The surface that the binder covers on methionine--tRNA ligase from Candidatus Kaiserbacteria bacterium RIFCSLOWO2_01_FULL_51_21 is assembled from loops, strands and a little helix, and mixes charged with hydrophobic side chains. The binder is a 125-residue nanobody that meets it with all three complementarity-determining regions (CDRs). Every structure and binding change described here is computed from predicted interfaces rather than measured.

Target sequence: MEQEKKDLITLEDFKKVDLRIGTIRTAELVPNTDKLLRLLVDLGEEEPRQIIAGIAPFIPDPATLVGTQCVFVANMAPRELRGLVSSGMLLAARTKDGVFAFLRPTAELPVGTRLT

Starting nanobody: QVQLQESGGGLVQAGGSLRLSCAASGRTFSIEAIGWFRQAPGKEREFVATIFFFGDRTYYTDSVKGRFTISRDNAKNTVYLQMNSLKPDDTAVYYCAALLDWNTDVDDPKEYAYWGQGTQVTVSS

Co-folded model of the target and the binder:
Amino acid sequence: MEQEKKDLITLEDFKKVDLRIGTIRTAELVPNTDKLLRLLVDLGEEEPRQIIAGIAPFIPDPATLVGTQCVFVANMAPRELRGLVSSGMLLAARTKDGVFAFLRPTAELPVGTRLT
Amino acid sequence: QVQLQESGGGLVQAGGSLRLSCAASGRTFSIEAIGWFRQAPGKEREFVATIFFFGDRTYYTDSVKGRFTISRDNAKNTVYLQMNSLKPDDTAVYYCAALLDWNTDVDDPKEYAYWGQGTQVTVSS
Repeated sequence: MEQEKKDLITLEDFKKVDLRIGTIRTAELVPNTDKLLRLLVDLGEEEPRQIIAGIAPFIPDPATLVGTQCVFVANMAPRELRGLVSSGMLLAARTKDGVFAFLRPTAELPVGTRLT
Repeated sequence: QVQLQESGGGLVQAGGSLRLSCAASGRTFSIEAIGWFRQAPGKEREFVATIFFFGDRTYYTDSVKGRFTISRDNAKNTVYLQMNSLKPDDTAVYYCAALLDWNTDVDDPKEYAYWGQGTQVTVSS
């Protein structure tokens, strides 16, 4: 079965999403769940941001994320998960066959670098 | 816009089985997971199980592990909850719900964007 095709967007629509390279500074399991990681993410701002991500089932050891660069949506409206505020979204890819992967730059970039 | 319709509820004796179905229609391309929640009278809505559409990954609350199985039929946009070894404590209205963001707290009903109307499950002792 094929999924329905999404509507086309304009360049202006795409530009509404603030995509940034961020460095994960800490990563730990959220207490009382095995689904959520609490990430502190350096996006080149005054302070790292807290981002809560439902990726724990795919990451056996969260310590392996520390120091890695990934792609983040920086302008998601904040939301509360398990009493913790999440201020952004980690981008990741998955396939119908269950492969999970992060998106990473091919070269190390300054934290907060904007994608276009 | 997604519509969800539960079916399969009813009255069953303790130790028995029921199979619930959740049929999804509308703009279903956005759905990343379908979950089941239940609500007994006077209690808050409780997470039961969720199935993710990538890799059919599943997650269950502890009280149903080993007794309930969530599954889906890719061709029919339908998710099933097989409930075995039913107990009176399983009595509740069961709701299916659609999750648009897989990267979140799947136990939290506030993360689910669309909800069915519910189906009653009653387990007599």

Numbering is sequential along each chain and follows no antibody scheme. Each variant is made from, and compared with, the best design so far.

F54Y/T104S alters binder Phe54 in CDR2, which rests against target Arg94, and Thr104 in CDR3, which grazes target Leu36, Gly54, Arg79 and Leu81. Predicted affinity for this variant goes down. The complex cannot be modelled reliably, so contacts do not explain the cost of these conservative replacements.

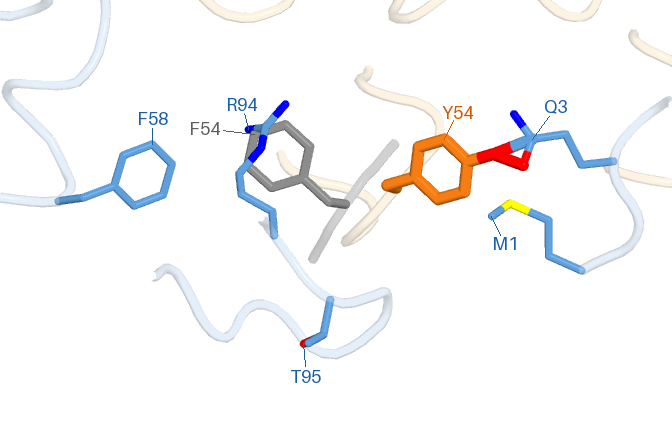
F54Y near target Phe58, Arg94 and Thr95, with the old side chain gray, the new one orange and target residues blue. Only one of the repeated predictions is pictured each time, with dashes for its possible hydrogen bonds; some don't hold up in repeat predictions, and the text doesn't count them.

G55D/Y59R/D107G replaces binder Gly55, whose backbone hydrogen-bonds to that of target Lys96; Tyr59, which lies against target Lys35; and Asp107, which forms salt bridges with target Lys35 and Arg82. What the combination does is reduce predicted binding, and the starting design stands. No dependable structure emerges, and the effects of the altered charges cannot be separated.

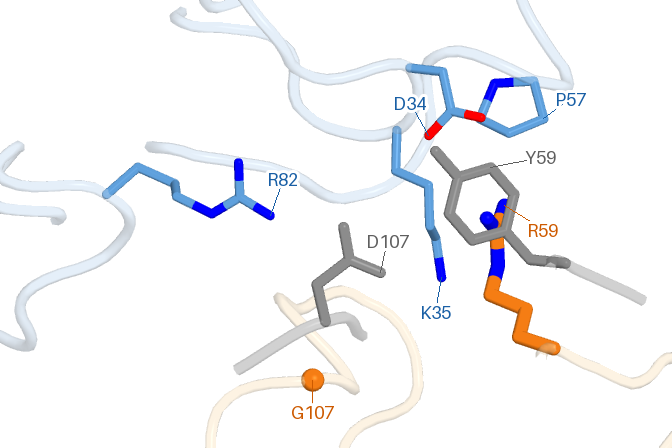
Y59R and D107G with target Asp34, Lys35, Pro57 and Arg82.

T104S/V106N/D107R changes the lightly engaged Thr104 of CDR3, along with Val106, which touches target Lys35, and Asp107, the partner of target Lys35 and Arg82. Incorporating it is predicted to boost affinity greatly, and all three replacements are carried forward. Asn106 now hydrogen-bonds to target Asp34, and Arg107 forms a salt bridge with the same carboxylate, while Ser104 remains peripheral. In CDR2, Phe52 takes over from Tyr59 against target Lys35, Phe54 reaches target Gly98 and Val99, and Gly55 loses its backbone bond. Supplying target Asp34 with a donor and an opposite charge plausibly outweighs the losses, although no replacement is tested alone.

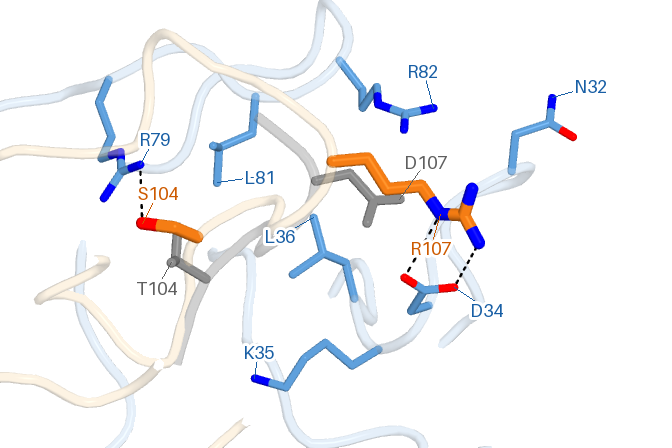
D107R and T104S with target Asp34, Lys35, Leu36, Arg79 and Arg82.

F52W/W102I/S104G/R107Y involves binder Phe52 on target Lys35, the peripheral Ser104, and Arg107 on target Asp34. It also removes Trp102, which lies against target Lys35, Phe58 and Arg94 and hydrogen-bonds to target Lys35 and Gly54. This set is expected to weaken the complex severely and is discarded. The binder's placement becomes uncertain, but losing both the broad indole surface and the salt bridge is a reasonable explanation.

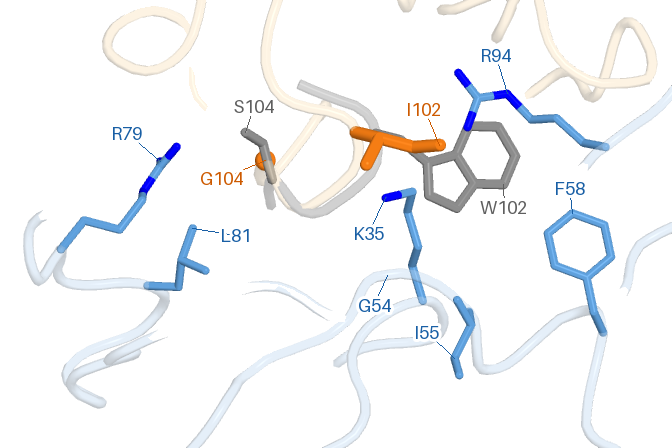
W102I and S104G with target Lys35, Gly54, Phe58, Arg79 and Arg94.

R57L/N103D replaces binder Arg57, which contacts Pro57 and Phe58 in the target helix, and Asn103, which touches target Ala53 and hydrogen-bonds to the backbone of target Gly54. By prediction it is likely an improvement, and it becomes the best design so far. Both new residues keep the old contacts, so the cause is not evident. Leucine may suit the nonpolar helix surface better, and the more negative net charge may suit a site rich in lysine and arginine.

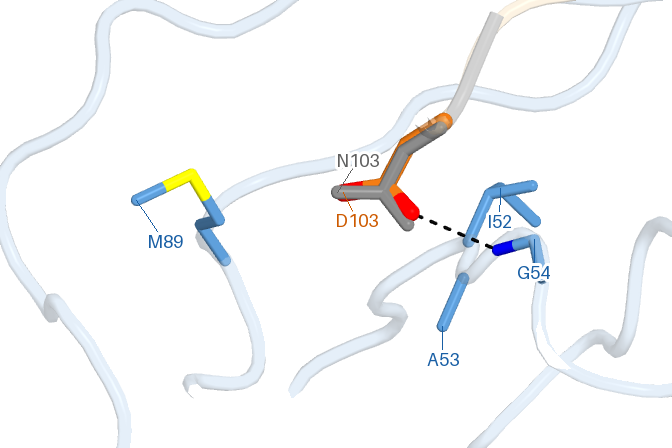
N103D with target Ile52, Ala53, Gly54 and Met89.

G26T/R27G changes two CDR1 residues that have no persistent contact with the target. Predicted affinity stays about the same, and the pair is not retained. Gly27 merely brushes target Glu4 and Thr26 remains unengaged, consistent with positions at the edge of the interface.

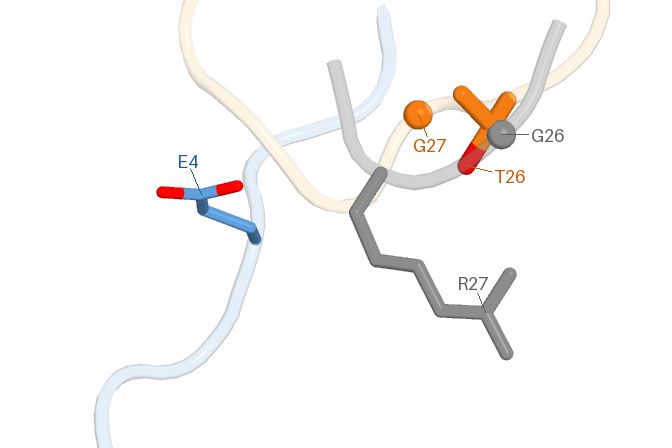
R27G and G26T with target Glu4.

R27L/Y59N/D103W alters the unengaged binder Arg27, Tyr59, now against target Asp34, and Asp103, which sits at target Ala53 and Gly54. Its effect is to reduce predicted binding sharply. No trustworthy arrangement is obtained, though tryptophan may be too large for a position where a short polar group meets the target backbone.

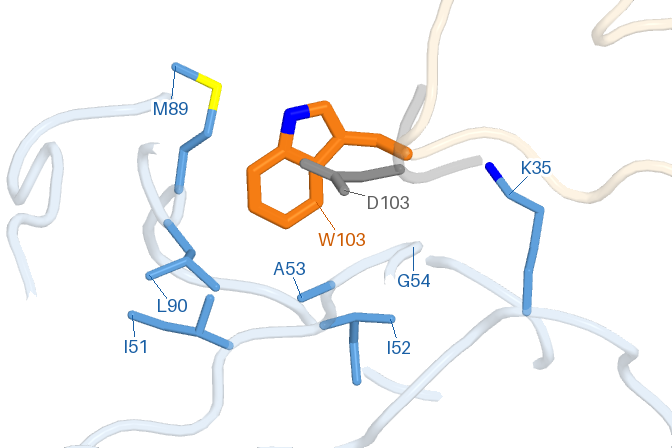
D103W with target Ile52, Ala53, Gly54, Met89 and Leu90.

D103L/N106L puts leucine in place of two hydrogen-bonding CDR3 residues, Asp103 at target Gly54 and Asn106 at target Asp34. Incorporating it is predicted to reduce affinity. Leu103 touches target Leu81 instead, and Leu106 lies against target Asp34 without bonding to it. Binder Glu111 also loses its salt bridge to target Arg79, while binder Asp105 comes near the like-charged target Asp34. The nonpolar contacts apparently do not repay the polar ones surrendered.

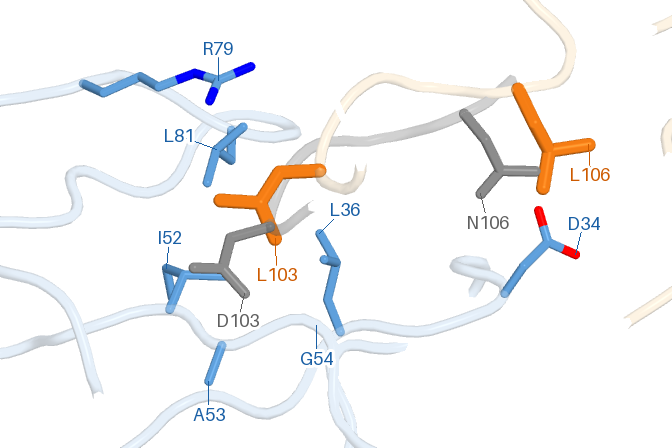
D103L and N106L with target Asp34, Ala53, Gly54 and Leu81.

F53W/F54Y/Y59F/W102D exchanges three CDR2 aromatics: Phe53 on target Met1, Phe54 on target Phe58, Arg94 and Gly98 to Phe100, and Tyr59 on target Asp34. It also replaces Trp102, which spans target Lys35, Gly54, Phe58 and Arg94. The set is expected to strengthen the complex, and all four replacements are kept. Asp102 forms salt bridges with both target Lys35 and Arg94, although binder Glu32 loses its own bridge to the latter. Tyr54 hydrogen-bonds to target Lys35, Phe59 contacts target Asp34 and Lys35, Trp53 lies on target Thr95 and Lys96, and Gly55 regains its backbone bond. A carboxylate between two basic side chains is an attractive explanation, but its share is not isolated. F54Y and T104S, unfavorable together at the start, now coexist in the best design so far, which suggests that their effects depend on their neighbors.

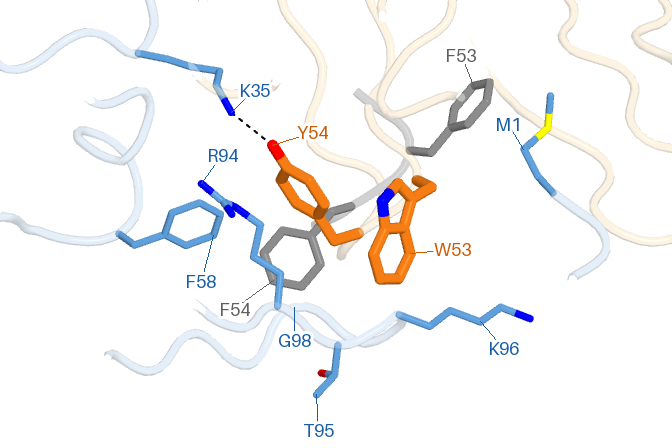
F54Y and F53W with target Lys35, Phe58, Arg94, Thr95 and Lys96.

G55V/D102F replaces binder Gly55, bonded to the backbone of target Lys96, and Asp102, which bridges target Lys35 and Arg94. It is likely a setback for predicted binding. Phe102 recovers tryptophan-like contacts with target Lys35, Phe58 and Arg94 but cannot form salt bridges, and Val55 touches target Arg94 while the backbone bond disappears. Either loss could account for the result.

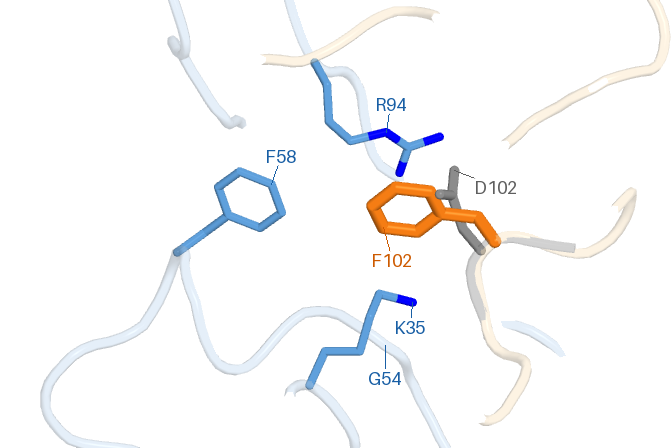
D102F with target Lys35, Gly54, Phe58 and Arg94.

F59Y/D102F again replaces the bridging Asp102, this time restoring a hydroxyl to binder Phe59, which rests on target Asp34 and Lys35. Predicted affinity goes down. Tyr59 keeps the same partners, and Phe102 settles much as before. Since Gly55 is untouched here, the two variants together point to the lost salt bridges as a probable shared cause.

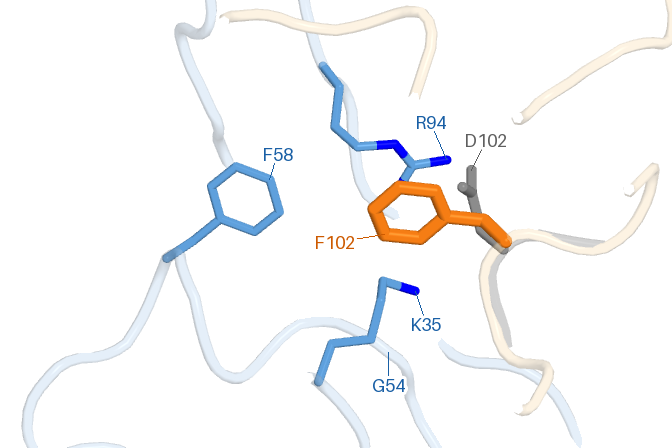
D102F among target Lys35, Gly54, Phe58 and Arg94.

F29D/F59Y/R107G changes one residue in each CDR: Phe29 against target Glu4 and Lys6, Phe59 against target Asp34 and Lys35, and Arg107, paired with target Asp34. What it does is greatly reduce predicted binding. Asp29 touches only target Gln3, Tyr59 retains only target Asp34, and Gly107 makes no lasting contact. Removing an aromatic contact and a salt bridge together probably explains the size of the drop.

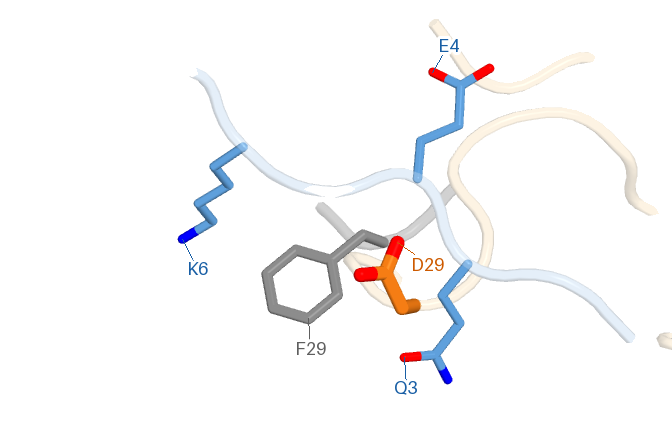
F29D with target Gln3, Glu4 and Lys6.

G55T/D105E adds a side chain to binder Gly55, at the backbone of target Lys96, and lengthens Asp105, which pairs with target Arg82. Incorporating it is predicted to reduce affinity substantially. Glu105 keeps the salt bridge, whereas Thr55 loses the backbone bond and contacts target Arg94, which binder Tyr54 no longer touches. Valine produces the same pattern, suggesting that a branched side chain at binder position 55 disturbs the seating of CDR2, though the longer glutamate may also contribute.

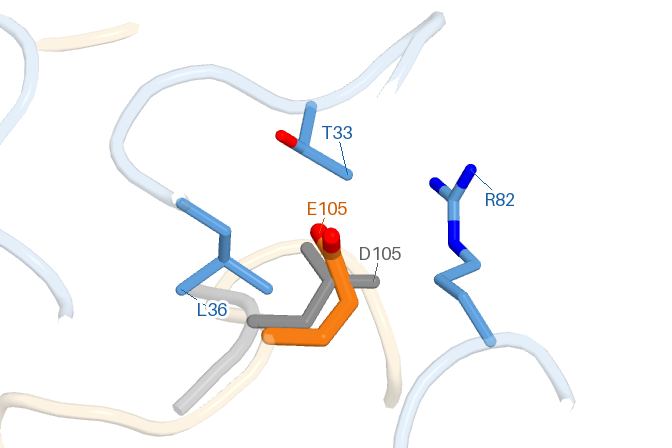
D105E with target Thr33, Leu36 and Arg82.

Y54V/F59Y/D105I replaces binder Tyr54, which hydrogen-bonds to target Lys35 and lies on target Phe58 and Arg94, together with Phe59 at target Asp34 and Lys35 and Asp105 at target Arg82. The combination is expected to weaken the complex greatly. Its geometry is unresolved, but valine cannot supply the ring or hydroxyl, nor isoleucine the charge, and both deficits plausibly matter.

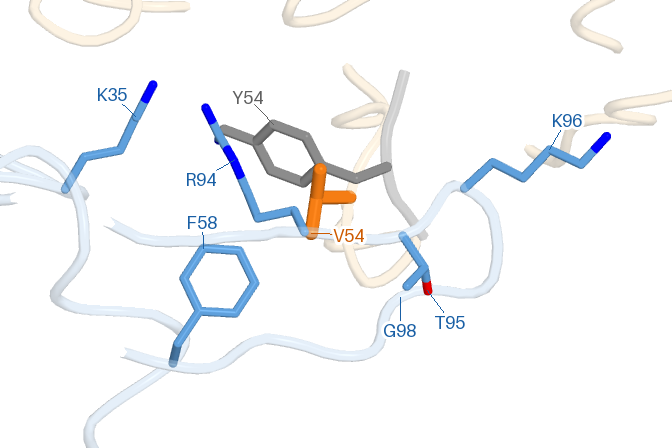
Y54V with target Lys35, Phe58 and Arg94.

F52L/E111L places leucine at binder Phe52, which leans on target Lys35, and at Glu111, which forms a salt bridge with target Arg79. In the prediction it is likely a setback. Leu52 still meets target Lys35, although Phe59 no longer does, and Leu111 only skims target Leu81. Binder Asp103 picks up target Arg79, but this apparently fails to offset the missing glutamate, the smaller side chain at position 52, or both.

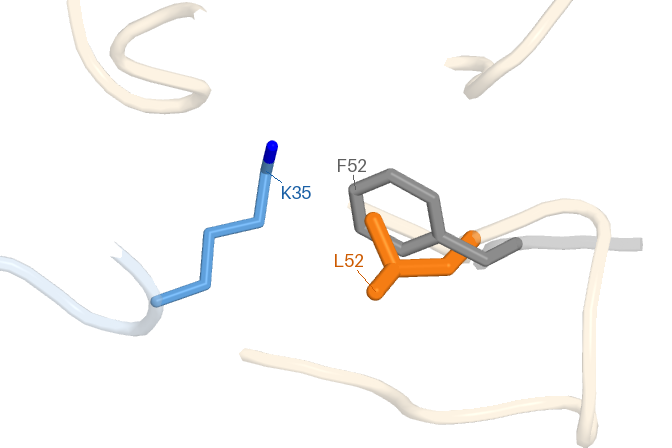
F52L with target Lys35.

The best design overall combines T104S/V106N/D107R, R57L/N103D and F53W/F54Y/Y59F/W102D. It is predicted to bind far better than the starting nanobody, and its interface is modelled with confidence.

Final sequence: QVQLQESGGGLVQAGGSLRLSCAASGRTFSIEAIGWFRQAPGKEREFVATIFWYGDLTFYTDSVKGRFTISRDNAKNTVYLQMNSLKPDDTAVYYCAALLDDDSDNRDPKEYAYWGQGTQVTVSS

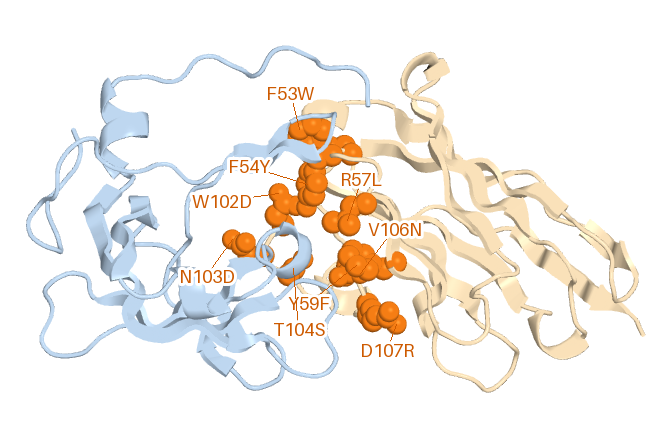
The whole final complex, with the target pale blue, the binder pale orange and side chains that differ from the start as orange spheres.

Against this target, the predictions favor a polar CDR3 whose charges match the surface locally. Acidic binder residues at 101 and 111 face target Arg79, Asp105 faces target Arg82, and Asp102 joins target Lys35 and Arg94. Target Asp34 instead calls for a hydrogen-bond donor at binder position 106 and arginine at 107, while position 103 suits a short polar side chain that can reach the target backbone. Elsewhere in the binder, the predictions favor aromatics at 29, 52, 53, 54 and 59, leucine at 57 beside the target helix, and glycine at 55 against the backbone of target Lys96. Because the replacements come in groups, these preferences remain inferences. On that evidence, the changes to avoid are adding a side chain at 55, removing the ring at 29 or 54, removing the charge at 107, and exchanging the acidic or hydrogen-bonding residues of CDR3 for hydrophobic ones.